# Side-chain swaps in a minibinder against an anti-anti-sigma factor

The target is an anti-anti-sigma factor from Jatrophihabitans endophyticus.

Target sequence: MPPYPSLDPPRRFVLDPEIAEGDVDGDGVRVARVGGELDYVVTPRLRGDLLDRVDGAATLVLDLSEVTLLSAAAMEMLLAVDVLGTARGCEVRIVAGTRAVRRPLTLTGLDERLRLFDSLDAARRG

Starting minibinder sequence: MSKIEKIKETVKLIEKNPKYADEHMHLIMIYIYQLDKEERKEQIEYLKKKFPQYKDFLEKQEILLN

Structure prediction before any mutation:
Amino acid sequence: MPPYPSLDPPRRFVLDPEIAEGDVDGDGVRVARVGGELDYVVTPRLRGDLLDRVDGAATLVLDLSEVTLLSAAAMEMLLAVDVLGTARGCEVRIVAGTRAVRRPLTLTGLDERLRLFDSLDAARRG
Amino acid sequence: MSKIEKIKETVKLIEKNPKYADEHMHLIMIYIYQLDKEERKEQIEYLKKKFPQYKDFLEKQEILLN
Repeated sequence: MPPYPSLDPPRRFVLDPEIAEGDVDGDGVRVARVGGELDYVVTPRLRGDLLDRVDGAATLVLDLSEVTLLSAAAMEMLLAVDVLGTARGCEVRIVAGTRAVRRPLTLTGLDERLRLFDSLDAARRG
Repeated sequence: MSKIEKIKETVKLIEKNPKYADEHMHLIMIYIYQLDKEERKEQIEYLKKKFPQYKDFLEKQEILLN
């Protein structure tokens, strides 16, 4: 399926800036919210940003509730972050409550490989 | 359908529609992540030979996985 360029740039992913360095709760949980279209263009920067948030956290919750497109490159990035998170002692949990996110994960089998949750509240409880 | 069968189907899609080869190669890697270590190694070596233009990409992924 070809990416279809828009006349406007796609909305960039958004990491919540209030999840600052060291803003890890008393249980070591960090939340990163990501939104927009996660295509091959934004994925390399997003990978780096997420790996920075893995460091120093016992749990990283990736909230994908505002994601409108999850490309194959983005799914591969989620796998890489999960693998590297595990190696660094950080459990990665993914909020995948929308069809735009859940369906490509199910079609590729990643719903059985990644820790998926229907809501942020569910992901926080683990 | 097995992950190896899904890789084979996706290889055929690259051959039919090379315009989208990058996207399909990412999809192949998603399936490769789900294979055991020996199957992964085998599939990566096969893909390096079949798609020499992706050799550097595949070698970087192999390092990450192993």

All structures and effects described here are computational predictions, and none has been tested by experiment.

## Binder positions 64 and 30

Predicted affinity for the target increases following L64I, with the starting design as reference. On binder helix 4, L64 rests against target A80 and L84, whereas I64 in this model keeps only A80. The contacts do not explain the gain, although isoleucine, which branches closer to the backbone, may suit this nonpolar surface better. The mutant becomes the parent sequence, meaning the best design so far, on which the next swap is made.

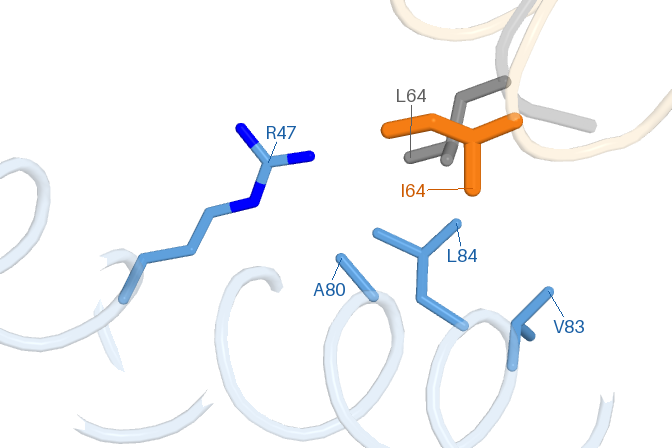
Close-up of L64I with the old side chain in gray, the new one in orange, and target R47, A80, V83 and L84 in blue. Only one of the repeated predictions is pictured each time, with dashes for its possible hydrogen bonds; the text counts only contacts that most of the models share.

The I30L mutant shows a large decline from the parent sequence in predicted affinity. I30, on binder helix 2, sits among target A72, M75, E76, L79 and L110, and with leucine there the binder cannot be placed on the target with confidence. The two side chains are equal in size and similarly hydrophobic, which suggests that this site is sensitive to shape. I30 is retained.

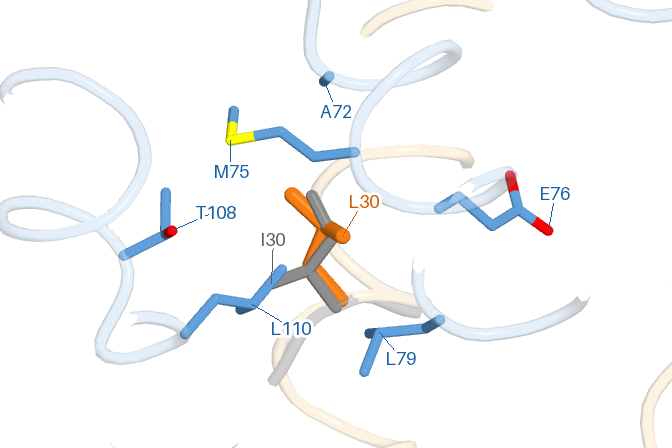
Close-up of I30L with target A72, M75, E76, L79, T108 and L110.

For this binder, I30F is predicted to hinder binding severely. No reliable bound arrangement emerges, so the new contacts are unknown. A rigid aromatic ring is plausibly too bulky for the space that isoleucine occupies between target M75, L79 and L110, and the swap is dropped.

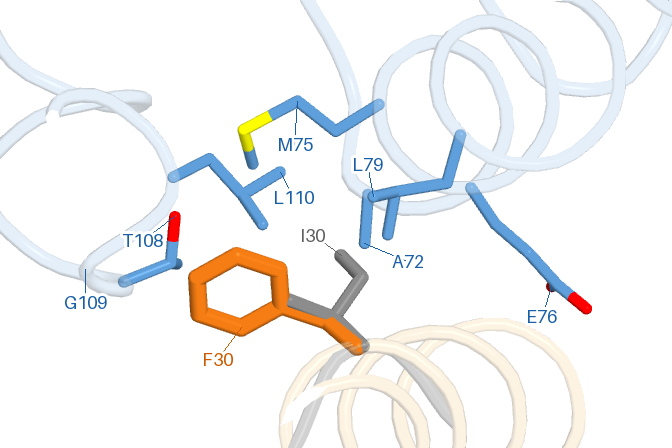
Close-up of I30F, laid onto the earlier design's pose, with target A72, M75, E76, L79, T108, G109 and L110.

## Along binder helix 4

The modelled effect of Q61W on binding, judged against the parent sequence, is a reduction. Binder Q61 hydrogen-bonds to target E76, and tryptophan keeps such a bond while also lying against E76 and A80. Binder F57 gains contact with E76, but M29 loses it, and binder Q34 no longer leans on target L110. The large ring may therefore make its contacts at the expense of helix 2. Q61 stays in place.

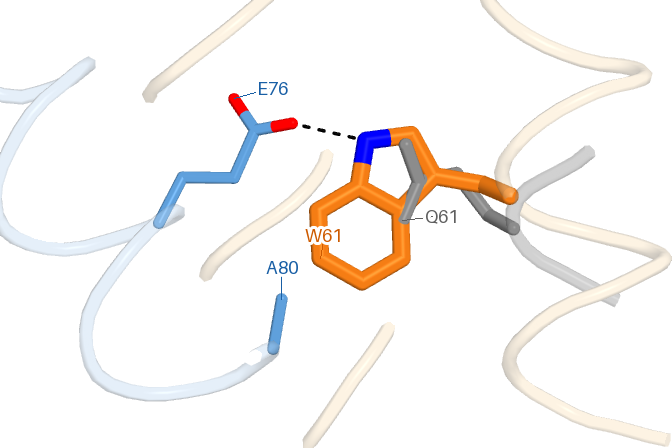
Close-up of Q61W with target E76 and A80.

With K60E, predicted binding improves. Neither the lysine nor the glutamate at this binder position touches the target consistently, so direct contacts offer no explanation. The charge reversal could act through longer-range electrostatics or through the binder's own helix. The parent sequence now carries L64I and K60E.

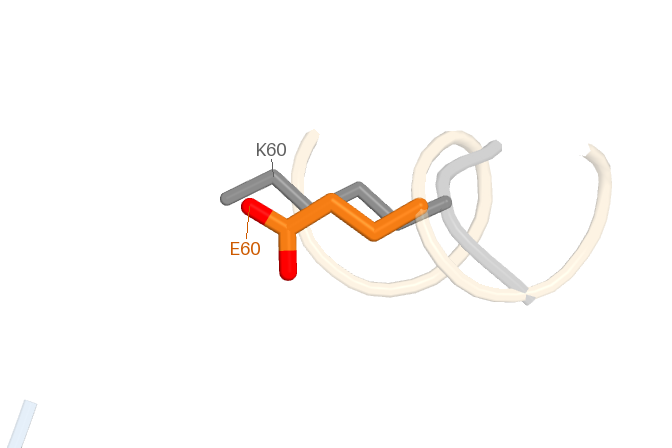
Close-up of K60E, with no target residue near enough to be drawn.

Computed affinity decreases sharply following I64Q. In the current parent sequence, binder I64 covers target A80, V83 and L84. Glutamine gives up this packing for a hydrogen bond to target R47, and the bond between binder Q61 and target E76 also disappears. A polar contact at the edge seems to be poor compensation for leaving a hydrophobic patch uncovered, and the mutant is set aside.

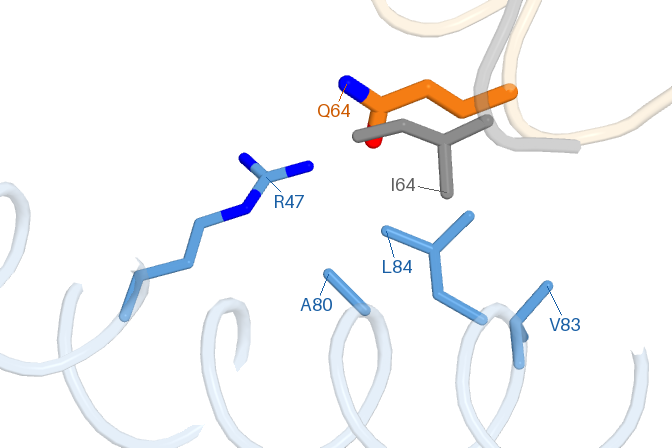
Close-up of I64Q with target R47, A80, V83 and L84.

The F57W mutant shows no real departure from the parent sequence in predicted affinity. Either aromatic residue at this binder position lies against target E76, and the larger ring finds no new partner. The position appears to have room for the extra bulk without profiting from it, so F57 is kept.

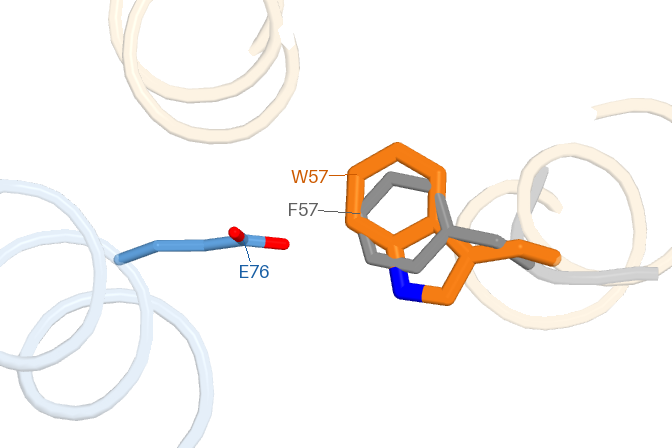
Close-up of F57W with target E76.

I64L, which restores the original leucine with E60 now present, is expected to hinder binding. Isoleucine reaches target A80, V83 and L84, but leucine holds only L84. Contacts also lapse between binder I30 and target T108 and between binder Y33 and target A80, as does the hydrogen bond from binder Q61 to target E76. Isoleucine is thus preferred to leucine in both backgrounds, perhaps because it seats the binder better as a whole, and it is retained.

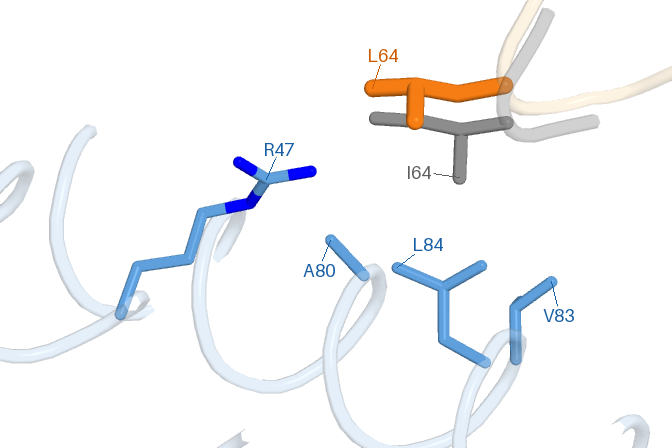
Close-up of I64L with target R47, A80, V83 and L84.

## Binder helix 2 and the surroundings of target E76

The predicted effect of I30K on binding is a large reduction. In the parent sequence, binder I30 is surrounded by target A72, M75, E76, L79, T108 and L110, while the mutant has no dependable docked position. Although acidic E76 is nearby, the site is mostly nonpolar, and burying a long, charged side chain there is probably costly. The swap is not adopted.

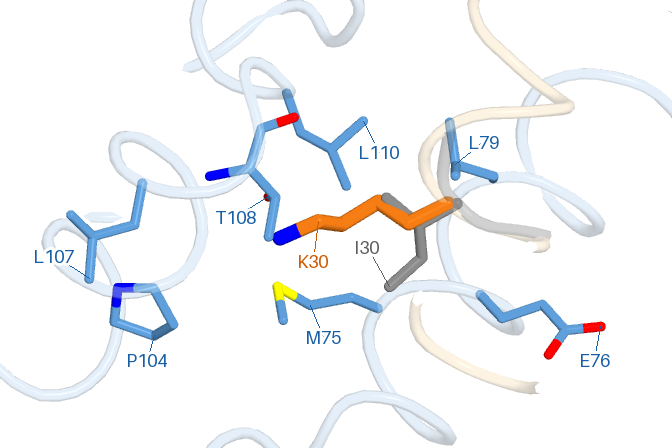
Close-up of I30K, laid onto the earlier design's pose, with target M75, E76, L79, P104, L107, T108 and L110.

With Y33V, modelled binding deteriorates markedly. The ring of binder Y33 spans target L79, A80 and V83, whereas valine touches only L79. Valine is hydrophobic but apparently too short to cover this stretch of target helix, so the tyrosine stays.

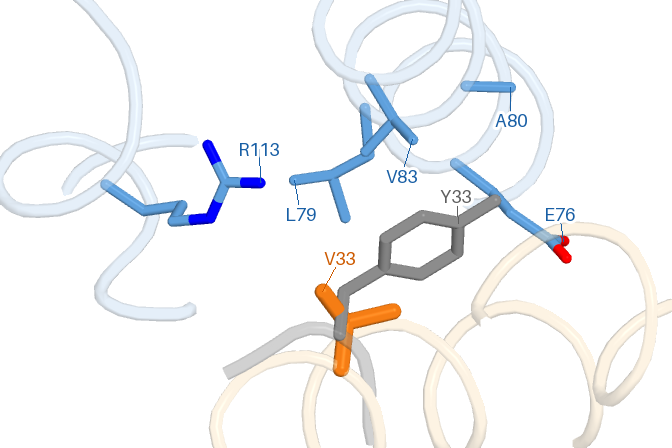
Close-up of Y33V with target E76, L79, A80, V83 and R113.

Predicted affinity falls far below that of the parent sequence following I30Q. The close fit of binder I30 against target M75, L79 and their neighbors gives way to a complex whose geometry is uncertain. Glutamine is uncharged, so charge alone cannot account for the sensitivity of this position. Its unbranched stem and polar amide are likely both a poor match, and isoleucine is again kept.

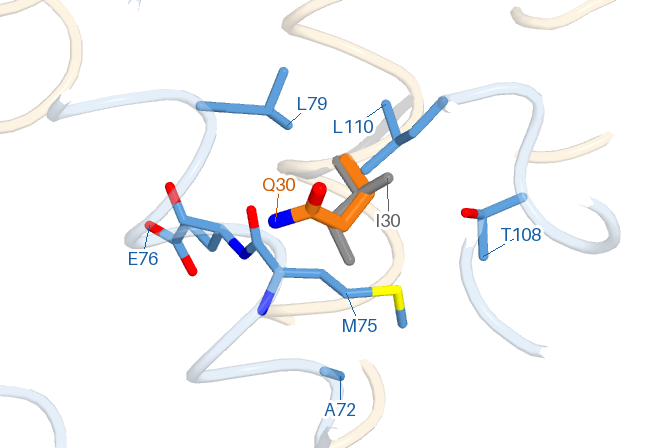
Close-up of I30Q, laid onto the earlier design's pose, with target A72, M75, E76, L79, T108 and L110.

The Q61R mutant is a predicted improvement over the parent sequence. Where binder Q61 offers a neutral hydrogen bond to target E76, arginine forms a salt bridge and also lies along the glutamate side chain. Binder Y33 comes into contact with E76 as well. The arginine does approach the like charge of target R47, but the pairing with E76 appears to outweigh any repulsion. Q61R joins L64I and K60E in the parent sequence.

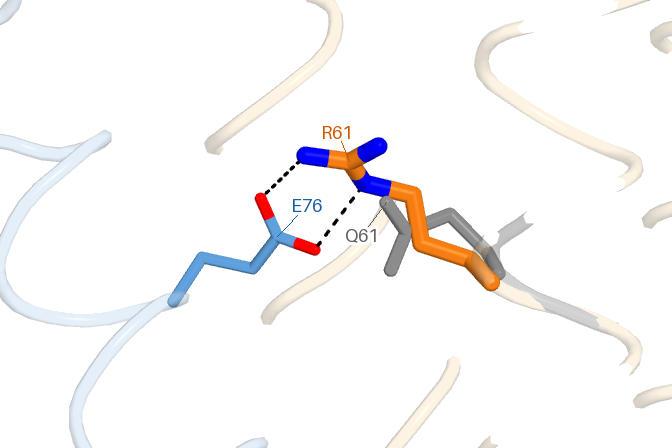
Close-up of Q61R with target E76.

For this binder, H26V is computed to hinder binding strongly. Binder H26, on helix 2, nestles against target Y40, A72 and A73 and hydrogen-bonds to E76. Valine touches A72 and E76, but it cannot form that bond and loses Y40 and A73. Both the polar nitrogen and the flat ring of histidine may matter, since this swap removes them together. H26 is retained.

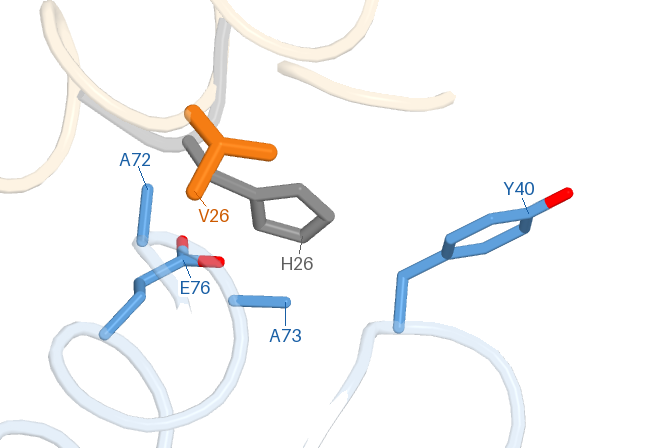
Close-up of H26V with target Y40, A72, A73 and E76.

The effect of I30W, judged against the parent sequence, is a steep reduction in predicted binding. Binder I30 fits among target A72, M75, E76, L79 and L110, but the tryptophan mutant cannot be docked with any certainty. As with phenylalanine, the likely reason is that a large ring keeps helix 2 from settling onto the target. The parent sequence is unchanged.

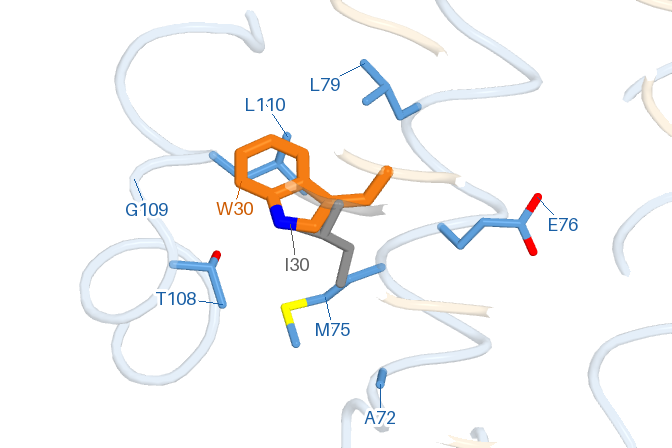
Close-up of I30W with target A72, M75, E76, L79, T108, G109 and L110.

## The target's nonpolar surface, from M75 to L84

With I64E, predicted binding deteriorates greatly. Glutamate trades the packing of binder I64 on target V83 and L84 for a salt bridge to target R47. Binder Y33 gains a hydrogen bond to target E76 but leaves V83, and binder Q34 loses both its contact with target L110 and its hydrogen bond to the T108 backbone. As with glutamine, engaging R47 seems to draw the binder away from a better arrangement, and the swap is discarded.

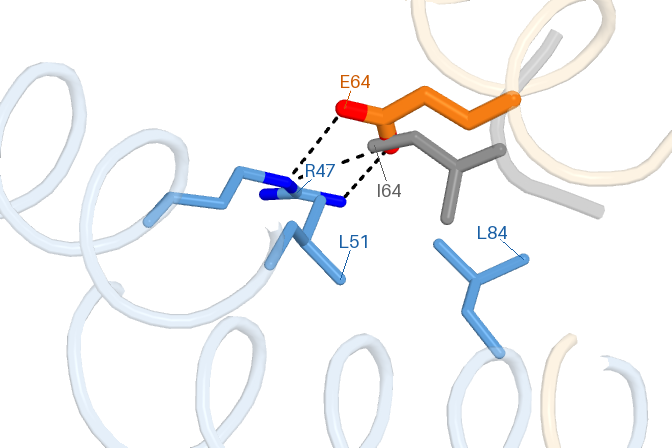
Close-up of I64E, with the old binder laid onto the new pose, showing target R47, L51 and L84.

Modelled affinity increases following I30V. Binder V30 keeps the contacts of isoleucine with target M75, E76, L79 and L110, gives up A72 and picks up T108. Valine shares the branching of isoleucine at the beta carbon but is one carbon smaller. Together with the other swaps here, this suggests a tight site that prefers a compact, beta-branched, nonpolar side chain. I30V is carried into the parent sequence.

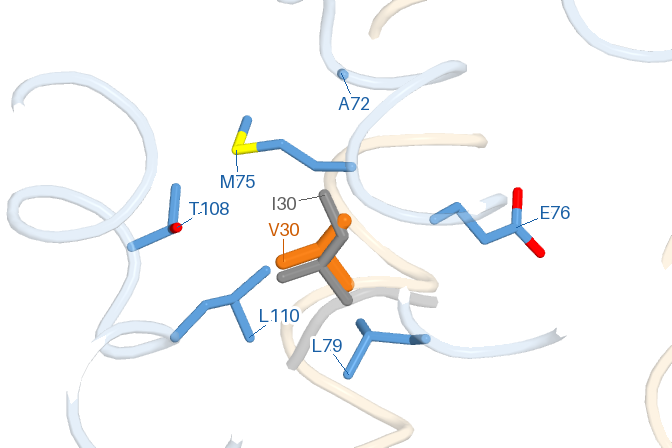
Close-up of I30V with target A72, M75, E76, L79, T108 and L110.

The I64S mutant shows a decline from the parent sequence in computed affinity. Binder I64 rests on target V83 and L84, whereas serine only grazes R47 and V83. The small polar side chain presumably leaves the hydrophobic patch exposed, and I64 is kept.

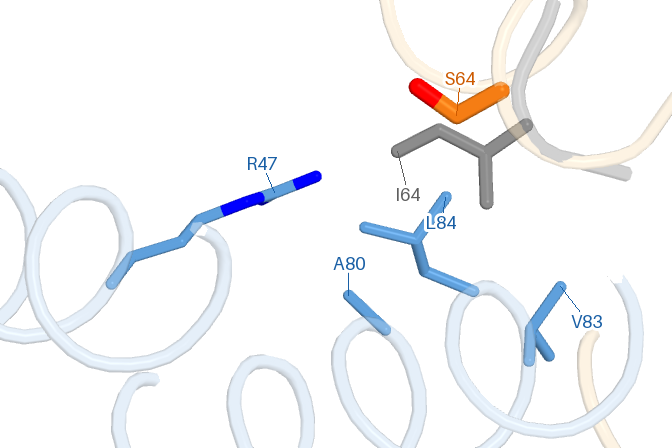
Close-up of I64S with target R47, A80, V83 and L84.

## The whole interface

The best design overall carries I30V, K60E, Q61R and L64I. It is predicted to bind far better than the starting design, and its interface is modelled with confidence.

Final minibinder sequence: MSKIEKIKETVKLIEKNPKYADEHMHLIMVYIYQLDKEERKEQIEYLKKKFPQYKDFLEEREIILN

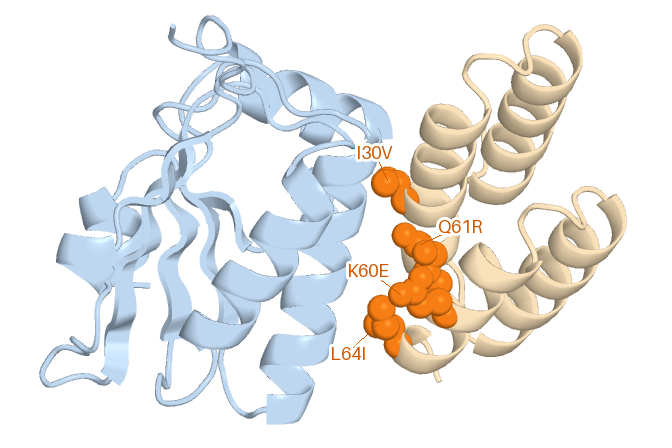
The whole final complex, with the target in pale blue, the binder in pale orange and the side chains that differ from the start as orange spheres.

The predictions favor a binder whose helix 2 fits closely against the target's nonpolar surface. Position 30, facing target M75, L79, T108 and L110, is best served by a small beta-branched residue, with valine ahead of isoleucine. Position 33 favors the reach of tyrosine across target L79, A80 and V83, and position 64 favors isoleucine against V83 and L84. Binder Y31 and Q34 also meet target T108, the latter through a hydrogen bond to its backbone, although neither is varied here.

Target E76 is the main polar partner, and the models favor a hydrogen bond to it from histidine at binder position 26 and a salt bridge from arginine at 61. Position 57 accepts phenylalanine or tryptophan about equally, and glutamate is preferred to lysine at 60 without any steady contact.

The predictions argue against leucine, aromatic rings, lysine or glutamine at position 30, valine at 26 or 33, and tryptophan at 61. At position 64 they disfavor leucine and every polar residue tried, especially those that give up hydrophobic packing to bond with target R47.